# Side-chain recognition between a nanobody and a Bacillota protein

The target is the large polyvalent protein associated domain-containing protein from Bacillota, or possibly one domain of it: MKSTIVQSNSFEANRFKTISDFKDCMRWHGEVEFEWNGKNYSITHPDKISISEANKQETEKLCSTADEALEYKVGDDRLRDVITQVTVWSRTI

The starting binder is a nanobody, numbered sequentially along its chain: QVQLVESGGGSVQAGGSLRLSCAASGSIDSNYYYGWYRQAPGKQRELVAAINPDGDTLYADFVKGRFTISRDNAKNTVYLQMNSLKPEDTAVYYCKAFGLDRDTGRFIDSYWGQGTQVTVSS

In silico complex, binder last:
């Protein structure tokens, strides 16, 4: 009988380890709830990739590609430059 | 309506310890996530530690084993035990609580405390 005493690491499982991981997520229409520097952001796929501050529709940008989404500003940073460091609270894929 | 009240901040010498508490006033779902954040003057607010409903924890790299987040669901309180404090830990520390919708995974509620000052003297 195998005894497993491991604290779940669901945070690391959600993290995008590379930009390619993020692009794969977008290719499969993954929805993402993440944060950077205390601000929450949402990615959805109504028709295009939608990225915004969570619950702030006026901050929405509609992107045709993951590369466009990676140019979105999260605070003072480009998402491309921090995507492997953001805290992902939830993602569908 | 929920209010988060932080306490336990103050001034300590380098190498000292502090224990921060964040109590939710009102009714808050035990399935909420909690996080501790800090902001020093002129800097961006940054995540220090987080804990999910299952008790999994996340720490920023700069913590390096010095801090421990924990939660007491019976008291709707989250704690940050801070050991081996350094002057660069000086900041206002904020508690955040937020929910994720169980069906969609989308953010629902989000609450911030007003912050508690931590000052570490060399």
């Amino acid at each position: 009988m195998k005894s497993t005493i491991v604290q779940s690491n669901s945070f690391e499982a959600n993290r995008f380890k590379t930009i390619s991981d993020f692009k794969d997520c977008m290719r499969w229409h993954g929805e993402v709830e993440f944060e950077w520097n205390g601000k929450n952001y949402s990615i959805t796929h109504p028709d295009k990739i939608s990225i915004s501050e969570a619950n702030k529709q006026e901050t929405e940008k509609l992107c045709s590609t993951a590369d466009e989404a990676l140019e979105y500003k999260v605070g003072d940073d480009r998402l491309r430059d921090v995507i492997t460091q953001v805290t992902v609270w939830s993602r569908t894929i | 309506q929920v209010q988060l009240v932080e306490s336990g901040g103050g001034s300590v010498q380098a190498g000292g310890s502090l224990r921060l508490s964040c109590a939710a006033s009102g009714s808050i779902d035990s399935n909420y996530y909690y996080g501790w954040y800090r902001q020093a003057p002129g800097k961006q607010r940054e995540l220090v530690a987080a804990i999910n409903p299952d008790g999994d924890t996340l720490y920023a790299d700069f913590v390096k084993g010095r801090f421990t987040i924990s939660r007491d669901n019976a008291k709707n309180t989250v704690y940050l035990q801070m050991n081996s404090l350094k002057p660069e830990d000086t900041a206002v520390y904020y508690c955040k609580a937020f929910g994720l919708d169980r069906d969609t995974g989308r953010f629902i509620d989000s609450y911030w405390g007003q912050g508690t000052q931590v000052t570490v003297s060399s």

All structures and binding effects here are computed rather than measured, and may be mistaken.

## CDR2 and the aromatic residues of CDR3

The first variant carries T57A in the binder's CDR2, where threonine only grazes target F11. With this replacement, the binder is predicted to hold the target far less firmly. No reliable binding pose emerges, and the starting sequence remains the working design. So slight a contact does not explain the loss, although the branched threonine may help shape the local backbone.

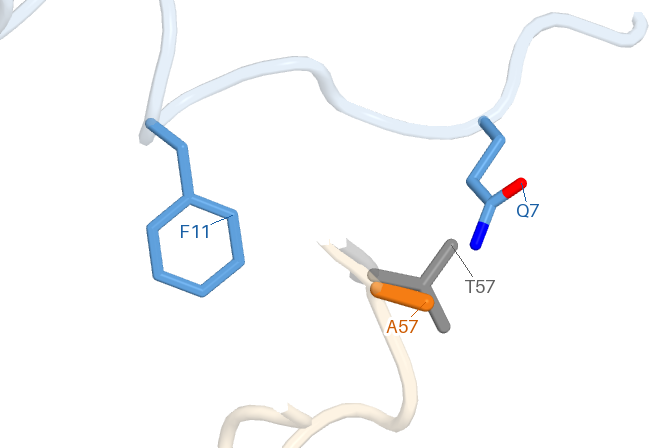
T57A laid onto the earlier pose near target Q7 and F11, with the old side chain gray, the new one orange and target residues blue. Only one of the repeated predictions is pictured each time, with dashes for its possible hydrogen bonds; the text follows the consensus of the predictions, so the two can differ.

G55A changes a CDR2 glycine with no lasting target contact. It comes with F107W in CDR3, where phenylalanine lies against target E33, N40, A54 and W89 and hydrogen-bonds to E33 through its backbone. Swapped into the working design, the pair severely impairs predicted binding and is dropped. The binder finds no dependable position. The indole may be too bulky, or the CDR2 turn may need glycine's flexibility.

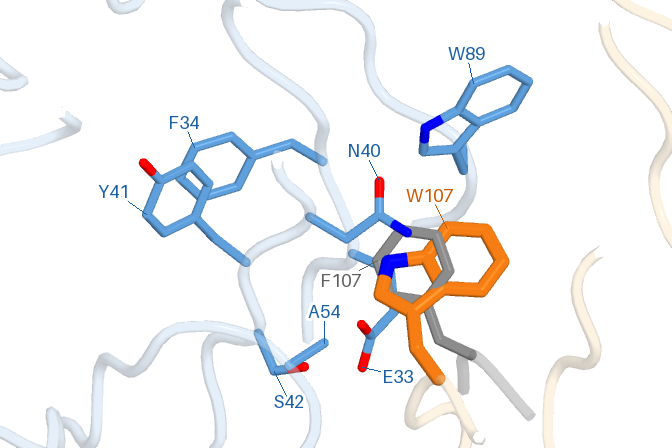
F107W among target E33, N40, A54 and W89.

D56A removes a binder carboxylate that hydrogen-bonds to target S10 beside F11, while F98Y adds a hydroxyl to a ring resting on target W89. Together they give a predicted affinity that is badly compromised, and neither is kept. With no trustworthy pose, a lost polar contact and a poorly accommodated hydroxyl are both possible causes.

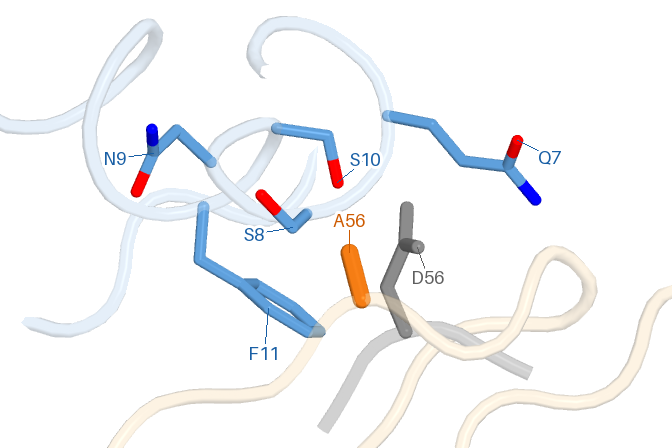
D56A beside the target segment from Q7 to F11.

## Around target F11, W89 and N40

Y33W enlarges a CDR1 ring that touches target W89, and N52V replaces a CDR2 amide that hydrogen-bonds to target S10 and contacts F11. Benchmarked against the working design, this variant ranks about equally for predicted binding and is not adopted. Binder W33 still meets target W89, and binder V52 meets F11, but valine cannot bond to S10. Binder D56 also loses its contacts with S10 and F11. Added nonpolar surface may offset these losses.

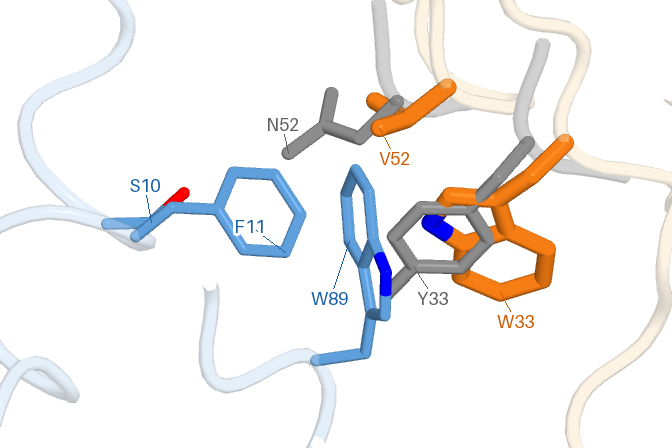
N52V and Y33W with target S10, F11 and W89.

S110D places a carboxylate in CDR3 where serine just brushes target N40. The model estimates little change in binding, so serine stays. Binder D110 gains a hydrogen bond to N40, which may only repay the cost of drawing water away from the charged group.

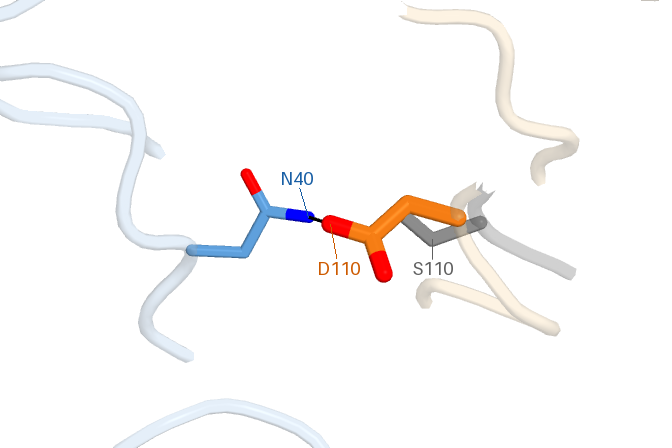
S110D next to target N40.

Consider F98W with R106N, which enlarges the binder's ring on target W89 and removes its salt bridge from position 106 to target E33. The pair greatly worsens predicted binding and is discarded. No convincing complex forms. Crowding at W89 and the loss of a positive charge facing an acidic surface could each be responsible.

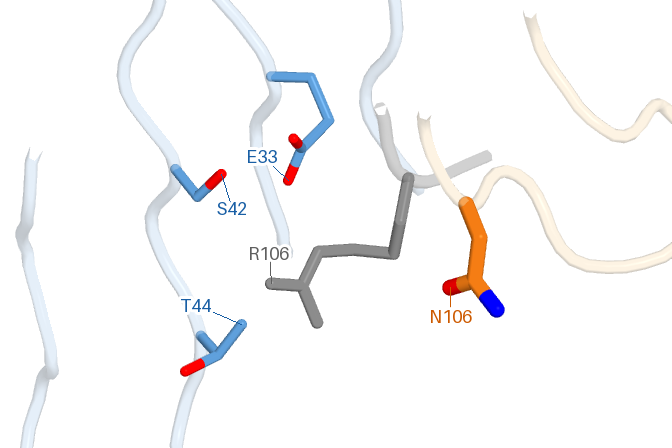
R106N laid onto the earlier pose, near target E33, S42 and T44.

N52Y puts a large ring in place of the binder's amide at target S10 and F11, and S110P puts proline at the edge of target N40. With these replacements, the binder is expected to hold the target much less firmly, and they are set aside. Its placement becomes uncertain. Tyrosine may not fit, while proline, which restricts the backbone and lacks an amide hydrogen, may distort CDR3.

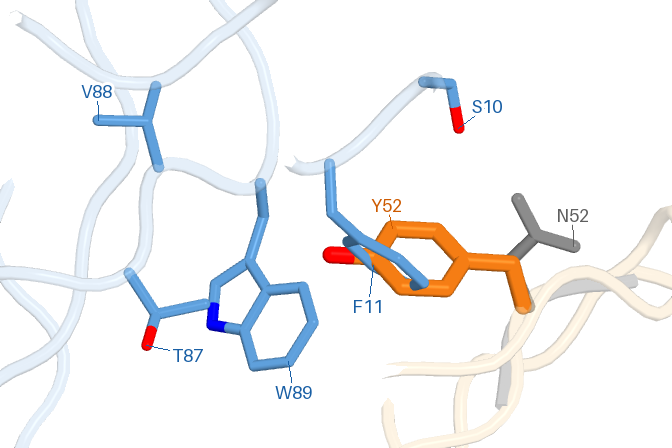
N52Y laid onto the earlier pose, near target S10, F11, T87 and W89.

## The polar contacts of CDR2 and CDR3

D56T alters the binder's contact with target S10 and F11. Its companion, K96Y, removes a lysine that forms a salt bridge with target E35 and hydrogen-bonds to N40 and the backbone of G38. In the working design, these changes sharply impair modelled binding and are not retained. No pose is well defined. Tyrosine cannot reproduce lysine's charge pairing, though the loss of aspartate may matter as well.

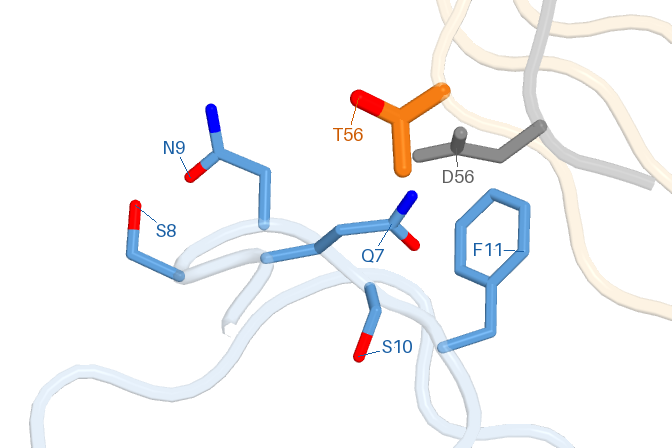
D56T alongside target N9, S10 and F11.

L58Q replaces a binder leucine lying against target F11 and T87, while S110F replaces the serine near target N40. Introduced together, they give a computed affinity that is compromised, so the working design stands. Binder Q58 keeps touching F11 and hydrogen-bonds to T87, and binder F110 rests on target N40 and A54. Elsewhere, binder N52 and D56 lose their bonds to target S10, and binder L100 leaves target W89. The new contacts seem to come at the expense of existing ones.

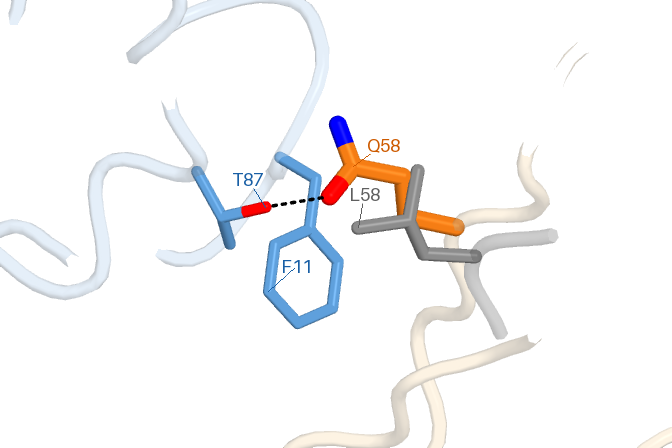
L58Q with target F11 and T87.

D56E lengthens the binder's acid at target S10 and F11, and F98W again enlarges the ring on target W89. Against the working design, the variant ranks far lower for predicted binding and is rejected. It has no credible pose. Keeping the charge at position 56 is not enough in this pairing, where either side chain may be too large.

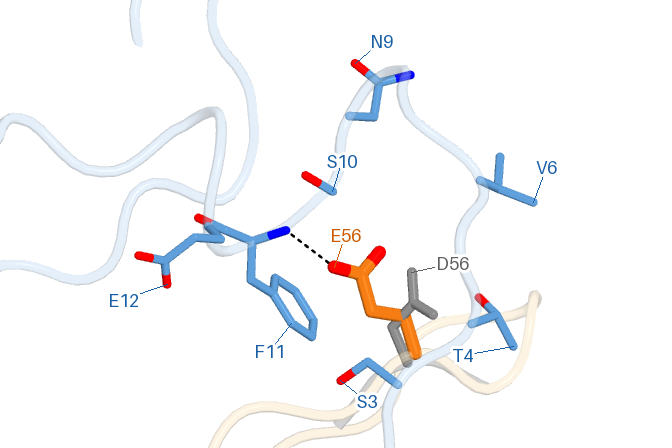
D56E near target V6, N9, S10, F11 and E12.

N52L and R106L substitute leucine for the binder's amide at target S10 and F11 and for its arginine paired with target E33. The model estimates greatly diminished binding, and neither is carried forward. The complex is left unresolved. Since a valine at position 52 is tolerated alongside Y33W, suspicion falls on the lost salt bridge or on leucine's greater reach at 52.

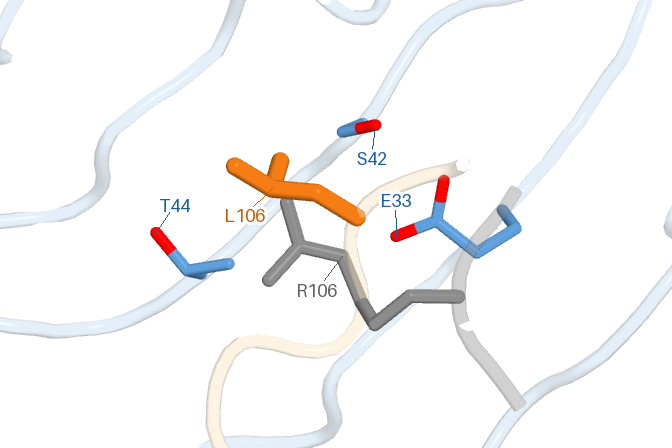
R106L laid onto the earlier pose, beside target E33, S42 and T44.

Now take N52D with S110E, which puts acids in place of the binder's asparagine at target S10 and F11 and its serine near target N40. The pair improves predicted binding, and this variant becomes the working design. Binder E110 hydrogen-bonds to N40. Binder D52 touches F11 but shows no S10 bond in this structure, and binder F107 loses its backbone bond to target E33. S110D also bonds to N40 without benefit, so the gain may come from glutamate's longer reach, the new charge at 52, or both.

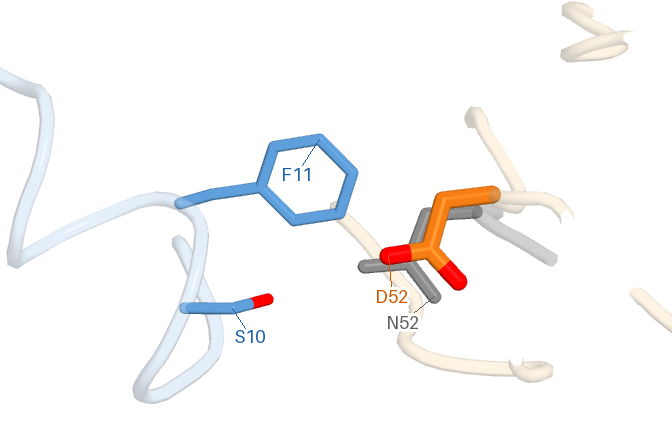
N52D with target S10 and F11.

## The target's N-terminal segment and strands

Y59F removes the hydroxyl from a CDR2 tyrosine that has no persistent target contact. With it, the binder is predicted to hold the target about as firmly, and tyrosine stays. Binder F59 makes a backbone-to-backbone hydrogen bond with target V6, and binder F107 gains contact with target F34. The backbone bond needs no particular side chain, and the hydroxyl appears to matter little.

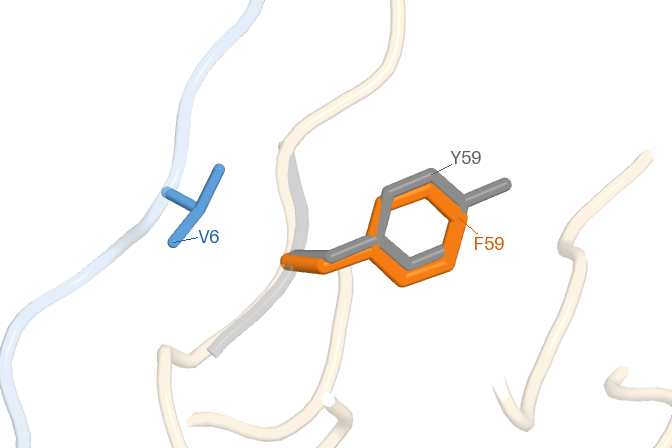
Y59F beside target V6.

G99R changes a CDR3 glycine with no stable target contact, and F107M replaces the binder's ring lying on target E33, N40, A54 and W89. Swapped into the working design, the pair boosts predicted binding, and both are kept. Binder M107 touches E33, N40 and W89 and restores the backbone bond to E33, while R99 finds no regular partner. Binder A50 gains contact with target F11, and binder K96 loses its bond to N40. Flexible methionine may fit better than a ring, or arginine may stiffen the loop and complement the target's acidic face from a distance.

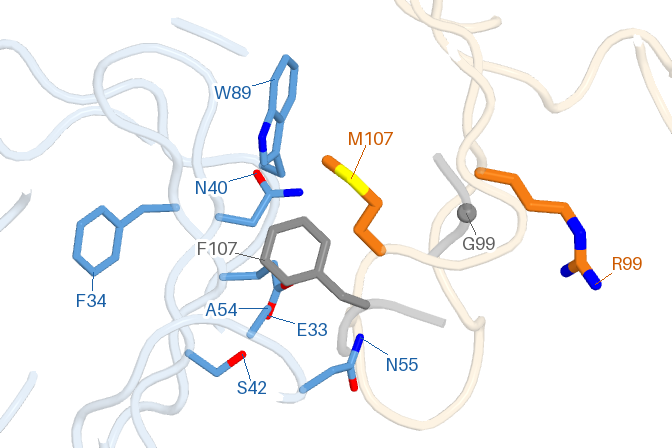
F107M and G99R with target E33, N40, A54, N55 and W89.

D52E and D56M come next. In the current working design, binder D52 and D56 each hydrogen-bond to target S10 and touch F11, and D56 also meets target N9 and the S10 backbone. The replacements give a weaker predicted affinity and are dropped. Binder E52 keeps its predecessor's contacts, but M56 rests on target S8 instead. Binder A50, T57 and L58 lose contacts with target F11, N9 and T87, respectively, although the M107 backbone gains a bond to target N55. Methionine's failure to replace aspartate's hydrogen bonds is a likely cause, but is not tested alone.

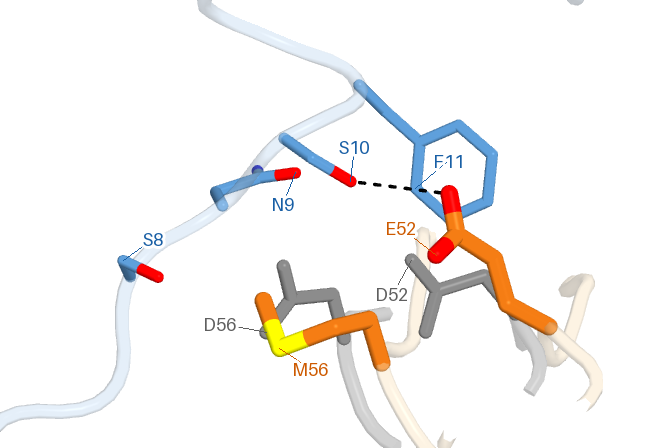
D56M and D52E along target S8, N9, S10 and F11.

## CDR1 and the neighboring CDR3

Y33N shrinks a binder residue that now touches target F11 and W89, and R99G restores glycine at a position without steady contact. Compared with the working design, this variant ranks lower for predicted binding and is not kept. Binder N33 reaches F11 but not W89, and G99 remains unengaged. Binder Q44 and D52 lose hydrogen bonds to target N37 and S10, respectively, and binder D56 leaves target N9. Less cover for W89 or a looser CDR3 could explain the decline.

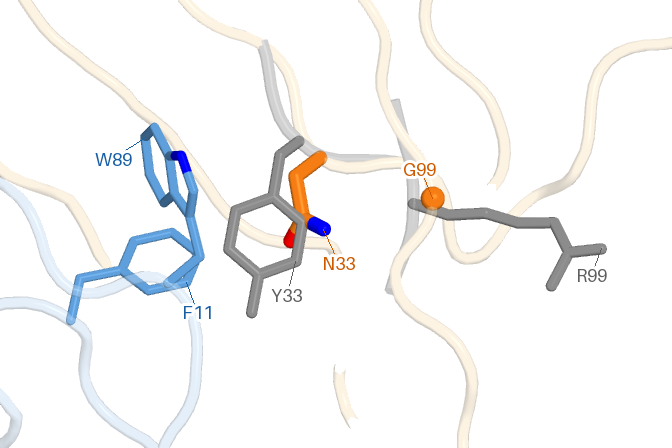
Y33N and R99G with target F11 and W89.

F98L trades the binder's aromatic ring on target W89 for a smaller aliphatic side chain. The model estimates stronger binding, and the replacement joins the working design. Binder L98 still contacts W89. Binder R106 gains a hydrogen bond to the backbone of target V32, and the M107 backbone gains one to target N55. Binder L47, D56 and G105 give up contacts with target T87, F11 and S90, respectively. Leucine may let CDR3 settle more comfortably, which would fit the poor predictions for every variant with a larger ring here.

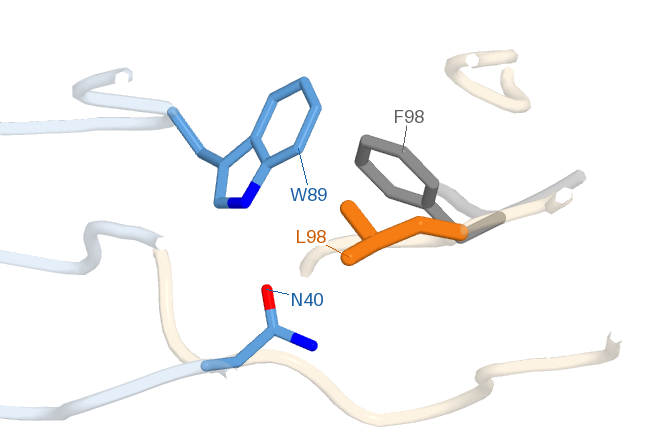
F98L with target N40 and W89.

Consider N31S in CDR1 with I108T in CDR3, where neither original residue consistently touches the target. The pair leaves predicted binding about the same and is not adopted. The new residues also stay clear of the target, which probably explains the tolerance. Binder D56 and K96 gain hydrogen bonds to the backbones of target F11 and G38, respectively, without evident benefit.

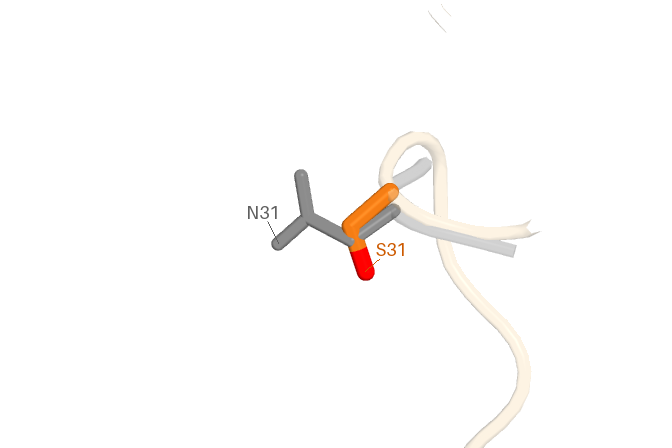
N31S, with no target residue close enough to be drawn.

## The interface as a whole

The best design carries N52D, F98L, G99R, F107M and S110E, and is predicted to bind far better than the starting nanobody, with a confidently modelled interface.

Its sequence is: QVQLVESGGGSVQAGGSLRLSCAASGSIDSNYYYGWYRQAPGKQRELVAAIDPDGDTLYADFVKGRFTISRDNAKNTVYLQMNSLKPEDTAVYYCKALRLDRDTGRMIDEYWGQGTQVTVSS

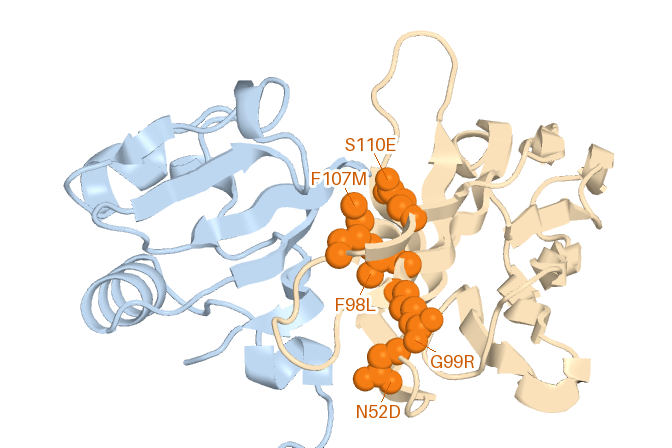
The final complex, with the target pale blue, the binder pale orange and the side chains that differ from the start as orange spheres.

The predictions favor a binder that covers target W89 and F11 with well-fitted nonpolar surface. Binder Y33, A50, L98 and L100 surround W89, while A50 and L58 meet F11. Leucine is preferred to phenylalanine at binder position 98, the only gain traced to a single replacement. Methionine at 107 is favored together with arginine at 99.

Around this center, the predictions favor matched polar groups. Binder aspartates at 52 and 56 face target S10, the backbone of binder T57 bonds to target N9, and a glutamate at 110 reaches target N40. Positive side chains answer the target's acids, with binder K96 at E35 and binder R106 at E31 and E33. Framework residues Y37, Q44 and W112 extend the interface to target E35, N37, G38 and D76, though no variant tests them.

The predictions argue against alanine at binder position 57. On the less direct evidence of paired replacements, they also discourage larger rings at 98 or 107, removing the positive charge at 96 or 106, replacing D56, placing leucine or tyrosine at 52, placing proline or phenylalanine at 110, and trading Y33 or L58 for an amide side chain.